Biochemist: The site on Darcynin poses a chemical problem: its strands present aromatic and aliphatic side chains, with charged groups and open backbone close by. A binder has to cover the greasy part without stranding the polar groups.

The target sequence is: MPSAKNKPAAVTPLTIFWLVKATPHWLALAPHGEGGRFAFVDAIIKPILARYPGVQLRFFDAEAYATLCSDVMMWQLSNREEYQALVEALRETEFWDHYFQVLHILPTVEDGYASHYQHSRAQDLAELA

The starting 63-residue minibinder is: SRFSERDREDFEAMLEAIEAYLFSPDAEIEDPNGEVTPPTEDQAESIMRTLYSLYNEVVARSQ

Modelled complex:
Amino acid sequence: MPSAKNKPAAVTPLTIFWLVKATPHWLALAPHGEGGRFAFVDAIIKPILARYPGVQLRFFDAEAYATLCSDVMMWQLSNREEYQALVEALRETEFWDHYFQVLHILPTVEDGYASHYQHSRAQDLAELA
Amino acid sequence: SRFSERDREDFEAMLEAIEAYLFSPDAEIEDPNGEVTPPTEDQAESIMRTLYSLYNEVVARSQ
Repeated sequence: MPSAKNKPAAVTPLTIFWLVKATPHWLALAPHGEGGRFAFVDAIIKPILARYPGVQLRFFDAEAYATLCSDVMMWQLSNREEYQALVEALRETEFWDHYFQVLHILPTVEDGYASHYQHSRAQDLAELA
Repeated sequence: SRFSERDREDFEAMLEAIEAYLFSPDAEIEDPNGEVTPPTEDQAESIMRTLYSLYNEVVARSQ
């Protein structure tokens, strides 16, 4: 039943994009195994994300031959304070400037992408039902 | 493949939103040192060219 109480403020999510470049240190890691990429994500990145459940990350792993960046990180958040705390935590890990360089941060706050993305998801689910 | 039709649509929507933002009068770019400045036209074009290149790579790999 409706235990959540009709939260009408399903919040206008703020969307922020990071253009990042994986460094040779990251590329040298094996994907699997102790000390590998998955181990780093599980041990370092995921616990930080779990601390801030109002901040969601989607990683567009292009790992491409693009000269300026290799991947895009999309952050969707309820408010800037949780995002800021998450970023400060990331800065203290080997993610920041050791495994990845954050080249540009694009704050697309209150833009059409956030609205479009949530609308598209809801429409997809409705069509499946 | 990892890249579904929905993922492609989401990526395309991302490209459109970022482009609309970067060429708007409100646009700002933050560098890794926290300095916030409006993008120049050349910066906005370079960023979009990079993002379209990433899109093409992701699409090519998912096929």

Structural biologist: Every structure and binding change here comes from computation, not from measurement. In the starting model, the binder's first helix lays F11, M14 and I18 over target F17, F60, V72 and L106. A short binder strand pairs with target I105, and the second helix runs beside the target loop from A62 to C69. Swaps always go into the best binder so far, the parent sequence.

Biochemist: Rank E30M with L54V against the start: which binds more strongly?

Structural biologist: The start, by a wide predicted margin. Its strand residue E30 pairs backbones with target I105, while L54 in the second helix rests on target A62, A64, C69 and S70. Valine may be too short there, but the variant cannot be placed reliably, and neither swap can be blamed alone.

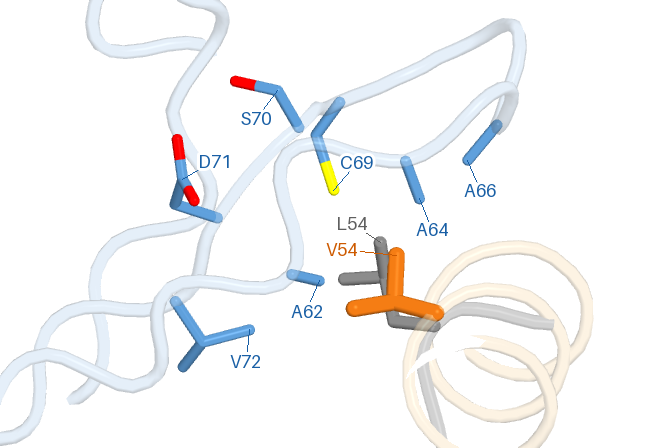
L54V is overlaid on the earlier pose near target A62, A64, C69 and S70, with the old side chain gray, the new one orange and target residues blue. These views use one predicted model apiece and draw its polar contacts as dashes; the text follows the consensus of the predictions, so the two can differ.

Biochemist: Is complex formation favoured or disfavoured by E28I with V58R?

Structural biologist: Strongly favoured, in the prediction. Binder loop residue E28 only grazes target P107, whereas isoleucine settles against its nonpolar ring. In the second helix, arginine keeps valine's contact with target A62 and adds a hydrogen bond to the target D61 backbone. Binder L22, P32 and R61 also gain contacts with target L106, W96 and E63, respectively. Either swap may be responsible, and both enter the parent sequence.

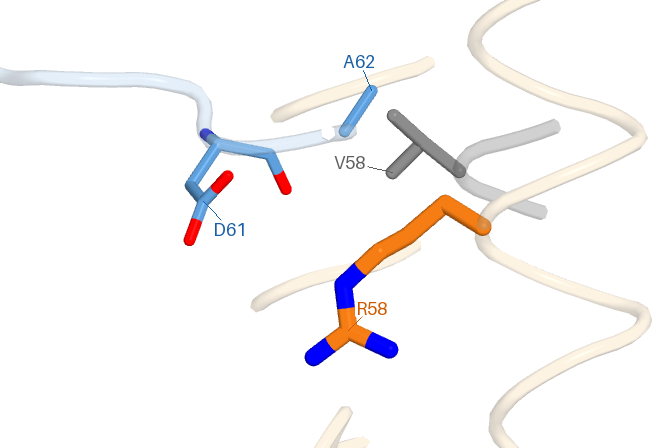
V58R is shown beside target D61 and A62.

Biochemist: Does the variant with P25A and R58L gain or lose affinity?

Structural biologist: It loses much predicted affinity. Binder loop position 25 has no lasting target contact either way. Leucine still touches target A62, but its side chain cannot hydrogen-bond to target D61, which may contribute. Binder L22 and P32 also lose their new packing.

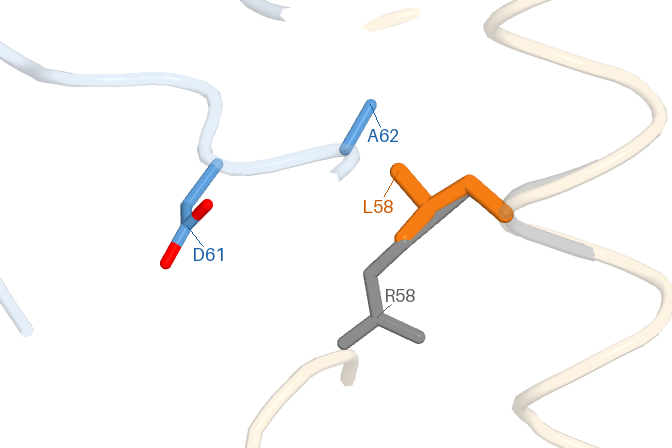
R58L is shown near target D61 and A62, with the old binder overlaid on the new pose.

Biochemist: How does M14W with E57P compare with the parent sequence?

Structural biologist: It probably underperforms badly. Binder M14 nestles among target F17, F60 and V72; tryptophan meets target T15, F17 and M74 in a shifted pose. Proline loses glutamate's contact with target A64. Both the ring's bulk and proline's tendency to disrupt a helix are plausible causes.

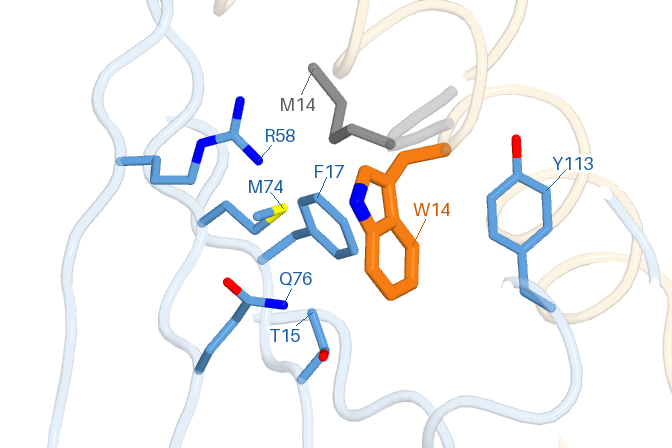
M14W is shown near target T15, F17 and M74, with the old binder overlaid on the new pose.

Biochemist: Do F11A, N33S, R58M and R61Y together help or hurt?

Structural biologist: They hurt greatly in the prediction, leaving no dependable pose. Alanine removes the ring that lies on target F60, and the replaced arginines supplied hydrogen bonds to the target backbone from D61 to E63. Those losses seem likelier causes than the change at binder N33, which only brushes target R91.

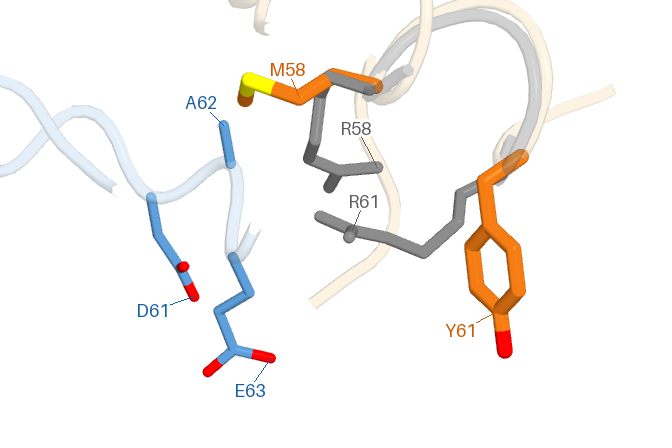
R61Y and R58M are overlaid on the earlier pose beside target D61, A62 and E63.

Biochemist: Which binds more strongly, the parent sequence or P32A with T50I?

Structural biologist: The parent sequence is predicted to be far stronger. Its loop residue P32 leans on target W96 and makes a backbone hydrogen bond to target R91, while T50 skims target T67 and C69. Losing proline's rigidity might loosen the loop, but the variant's placement is too uncertain to tell.

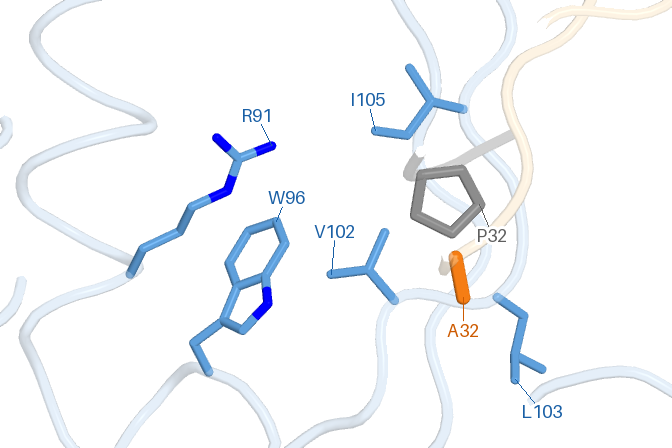
P32A is shown near target R91, W96 and I105.

Biochemist: Do M14L, I18Y, P25A and N33S favour or disfavour the complex?

Structural biologist: They heavily disfavour it in the model, and no credible arrangement emerges. Binder P25 and N33 hardly engage the target, but M14 and I18 share target F17, and I18 also reaches target L106. A branched leucine and a larger, more polar tyrosine may fit that patch poorly.

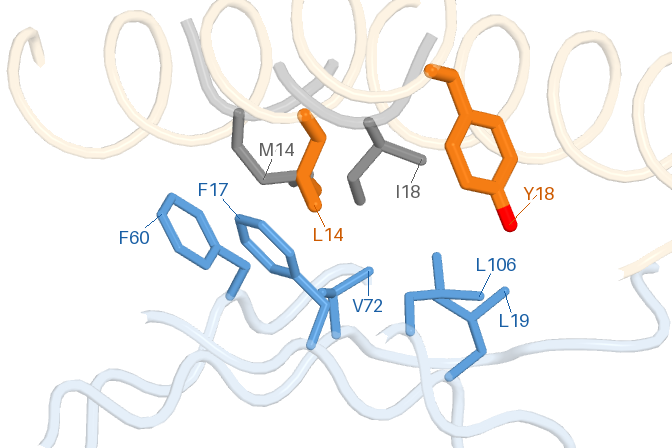
M14L and I18Y are overlaid on the earlier pose near target F17, F60, V72 and L106.

Biochemist: Tell me whether M14F with Y21S gains or loses affinity.

Structural biologist: Predicted affinity falls sharply. Serine removes the first-helix ring that covers target L106, P107 and T108, while phenylalanine puts a rigid ring in place of flexible M14. Either could spoil the fit, though the new contacts cannot be trusted.

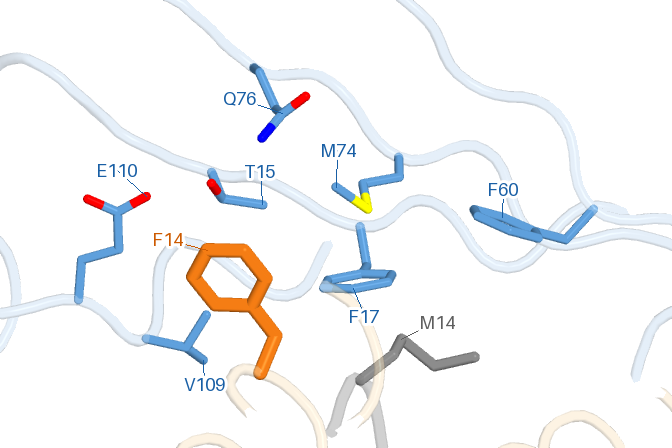
M14F is shown near target T15, F17, F60 and M74.

Biochemist: Evaluate M14I with I47M against the parent sequence.

Structural biologist: It probably does far worse, and its position on the target is unresolved. Isoleucine branches close to the backbone and may lack methionine's reach toward target F60 and V72. However, binder I47, which meets target L19 and H104 from the second helix, changes too. Keeping both positions hydrophobic appears insufficient.

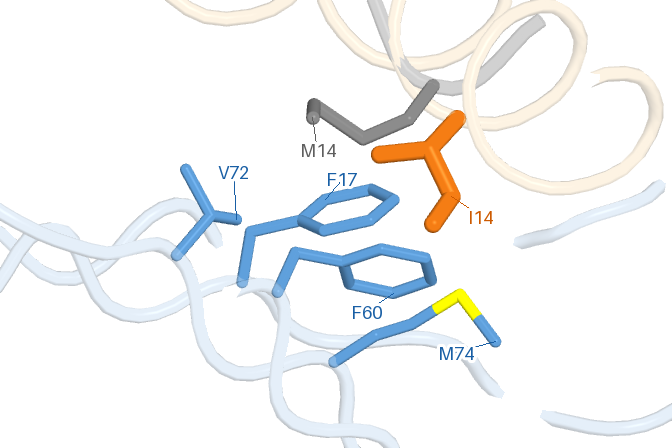
M14I is shown among target F17, F60, V72 and M74.

Biochemist: Does S53D with R58A help or hurt?

Structural biologist: It is expected to hurt a lot. Binder S53 has only a glancing contact with target T67, and aspartate makes no steady one. Alanine gives up both arginine's bond to the target D61 backbone and its packing on target A62, plausibly the greater cost.

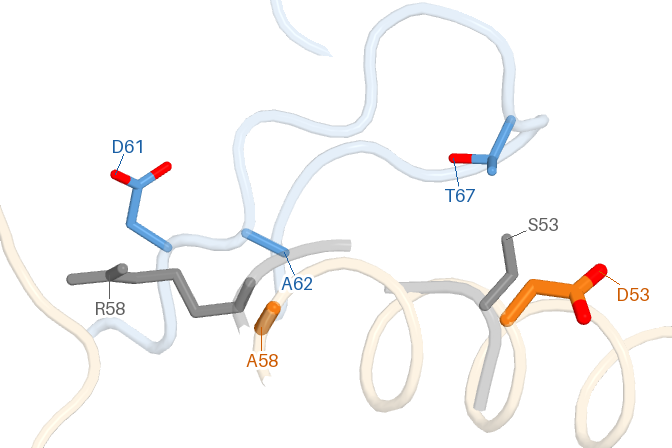
R58A and S53D are shown with target D61, A62 and T67.

Biochemist: How does D10Y with F11M rank against the parent sequence?

Structural biologist: Far below it in predicted binding. Binder D10, in the first helix, forms a salt bridge with the target's R58, which neutral tyrosine cannot replace. Methionine still touches target F60, but the binder shifts, and its M14, I18 and L54 each lose packing. The charge pair may help hold the helix in register.

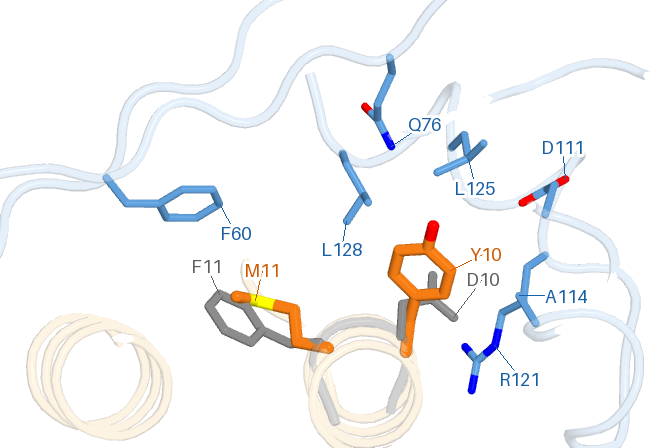
D10Y and F11M are shown near target F60, Q76 and A114, with the old binder overlaid on the new pose.

Biochemist: Is the complex favoured or disfavoured by P25A with L51V?

Structural biologist: Markedly disfavoured, as modelled. Binder position 25 stays uninvolved, and valine actually sits against target L19, which L51 only grazes, so local contacts don't explain the result. The pose does shift, with binder P32 losing its hold on target R91 and W96.

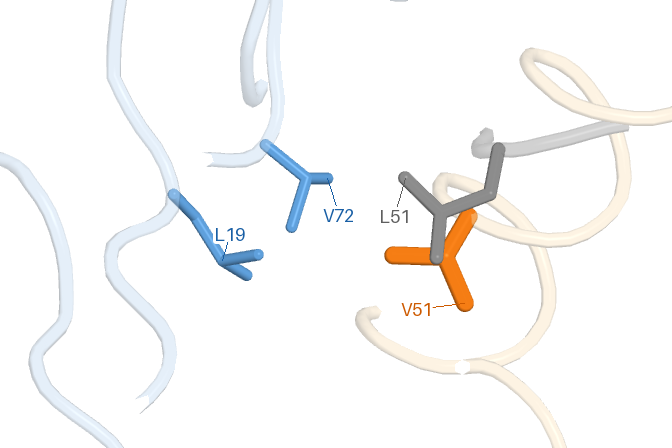
L51V is shown beside target L19 and V72.

Biochemist: Is affinity gained or lost with A17T, D26G, I28V and L54M?

Structural biologist: Gained, according to the prediction. Threonine reaches target F17, where alanine had no steady contact. Binder position 26 stays unengaged, and valine preserves the contact with target P107. Methionine keeps target A62, C69 and S70 and trades target T67 for A64, D71 and V72, suggesting that a long, flexible chain suits this spot. Binder P32 loses target W96. No swap earns the credit alone, and all four join the parent sequence.

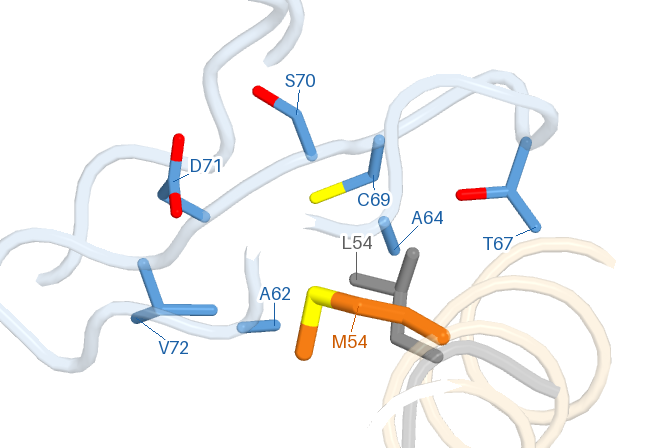
L54M is shown near target A62, C69, S70, D71 and V72, with the old binder overlaid on the new pose.

Biochemist: How does V28I with P32G fare against this new parent sequence?

Structural biologist: It probably underperforms. Isoleucine still meets target P107 and glycine retains the backbone bond to target R91, so these contacts offer no explanation. Glycine may make the loop too mobile; elsewhere, binder F11 loses touch with target A62.

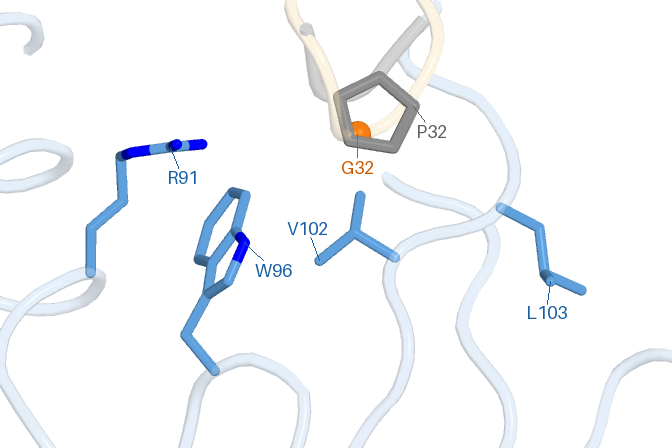
P32G is shown near target R91, W96, V102 and L103.

Biochemist: Does L15I with E57A help or hurt?

Structural biologist: Neither; predicted binding is about the same. Binder position 15 has no steady target partner either way, and alanine drops glutamate's contact with target A64, which therefore looks dispensable. Some contacts elsewhere rearrange, and the parent sequence stays as it is.

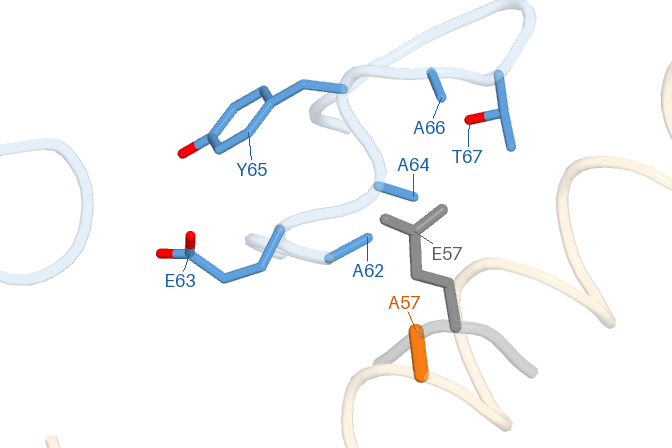
E57A is shown beside the target loop from A62 to T67.

Biochemist: Rank I29L with L51N against the parent sequence.

Structural biologist: The parent sequence is expected to bind much more strongly. Its strand residue I29 lies against target H104 and L106, and its L51 now rests on target L19. Leucine suits strands less than isoleucine, and asparagine brings a polar amide to a greasy contact. Either might matter, but there is no reliable pose to inspect.

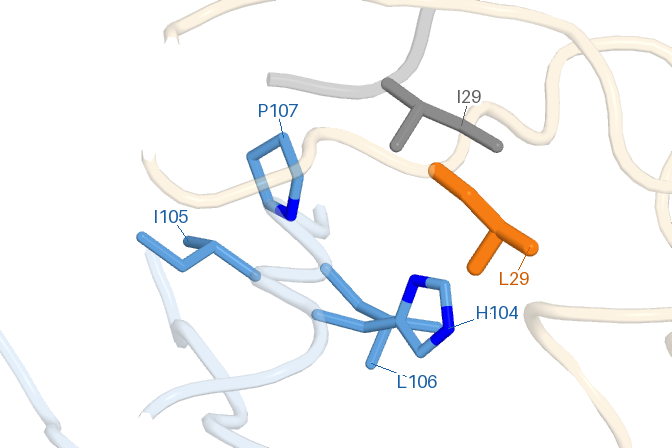
I29L is shown alongside target H104, I105, L106 and P107.

Biochemist: Do F11Y, E30Q, N33A and L51P favour or disfavour complex formation?

Structural biologist: They are predicted to disfavour it severely. Tyrosine keeps target F60 and hydrogen-bonds to the target D61 backbone, glutamine preserves the pairing with target I105, and alanine loses only a faint touch on target R91. Proline abandons target L19 and may distort the second helix, making it the leading suspect.

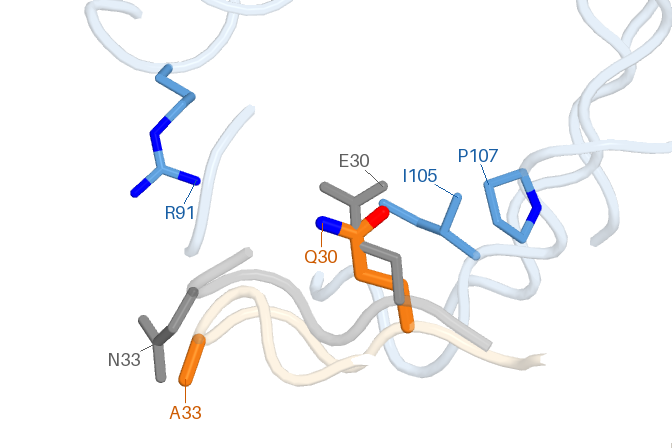
E30Q and N33A are shown with target R91, I105 and P107.

Biochemist: Does the variant with R2T, D10W, Y21W and Q43N gain or lose affinity?

Structural biologist: Computed affinity drops a long way. Binder positions 2 and 43 lose only marginal contacts. W10 spreads over target R58, F60 and M74 but forfeits the salt bridge. Binder W21 moves to target T108 and V109, giving up tyrosine's packing on target L106 and its bond to the target P107 backbone. Larger rings apparently do not repay those losses.

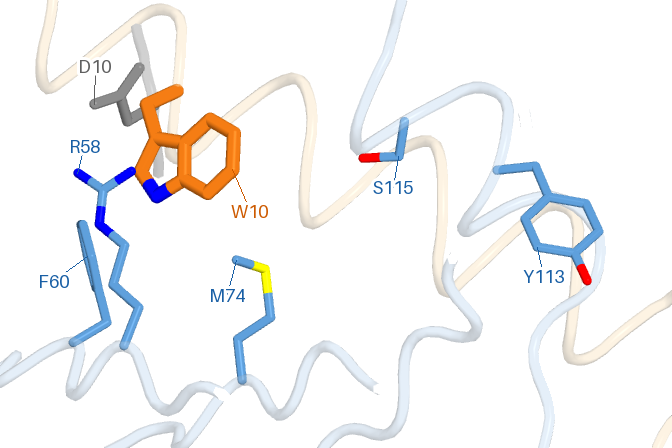
D10W is shown near target R58, F60, M74 and Y113.

Biochemist: Evaluate E57W with R58Q against the parent sequence.

Structural biologist: It probably performs worse. Tryptophan merely skims target E63 and A64, where glutamate packed on the latter. Glutamine keeps target A62 and even bonds to the target D61 backbone, which arginine no longer does in this parent sequence. However, binder R61 loses its packing and backbone hydrogen bond with target E63, which may outweigh that gain.

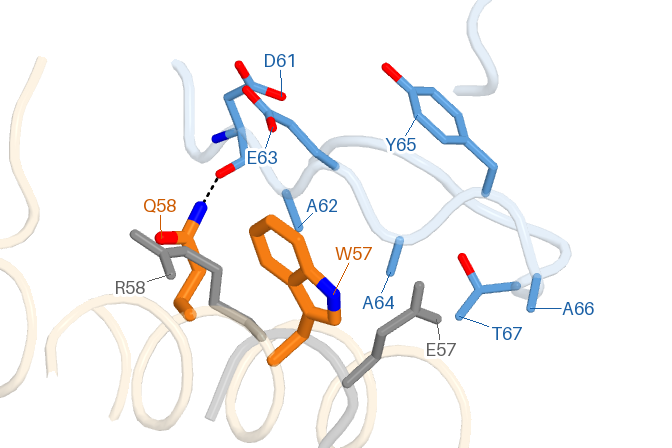
R58Q and E57W are shown along target D61 to T67.

Biochemist: Which design comes out best overall?

Structural biologist: The one carrying A17T, D26G, E28V, L54M and V58R relative to the start. It is predicted to bind far better than the start, with a confidently modelled interface.

Its sequence is: SRFSERDREDFEAMLETIEAYLFSPGAVIEDPNGEVTPPTEDQAESIMRTLYSMYNERVARSQ

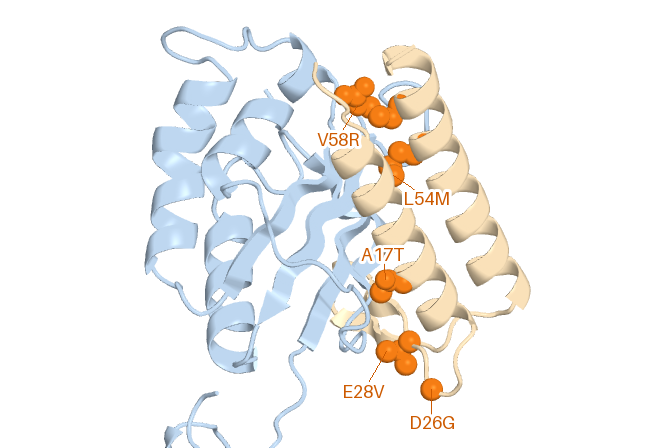
The whole final complex shows the target in pale blue and the binder in pale orange, with side chains that differ from the start as orange spheres.

Biochemist: So what does this target want from a binder?

Structural biologist: The swaps come in groups, so preferences at single positions are inferences. The predictions favour a closely fitted, largely nonpolar first-helix face: binder F11 on target F60, flexible M14 among target F17, F60 and V72, and binder T17 and I18 on target F17. Polar anchors flank it, with an acid at binder position 10 for target R58 and tyrosine at 21 for the target P107 backbone.

Around the binder's strand, they favour a branched hydrophobe at 28, isoleucine at 29, backbone pairing at 30 and proline at 32. Its second helix does best with leucine at 51, methionine at 54, and arginines at 58 and 61 beside target D61 to E63. Binder positions 15 and 57 appear to tolerate modest change.

The predictions argue against prolines within the second helix, rings or branching at binder position 14, shorter side chains at 51, 54 or 58, and trading the polar anchors for aromatic bulk.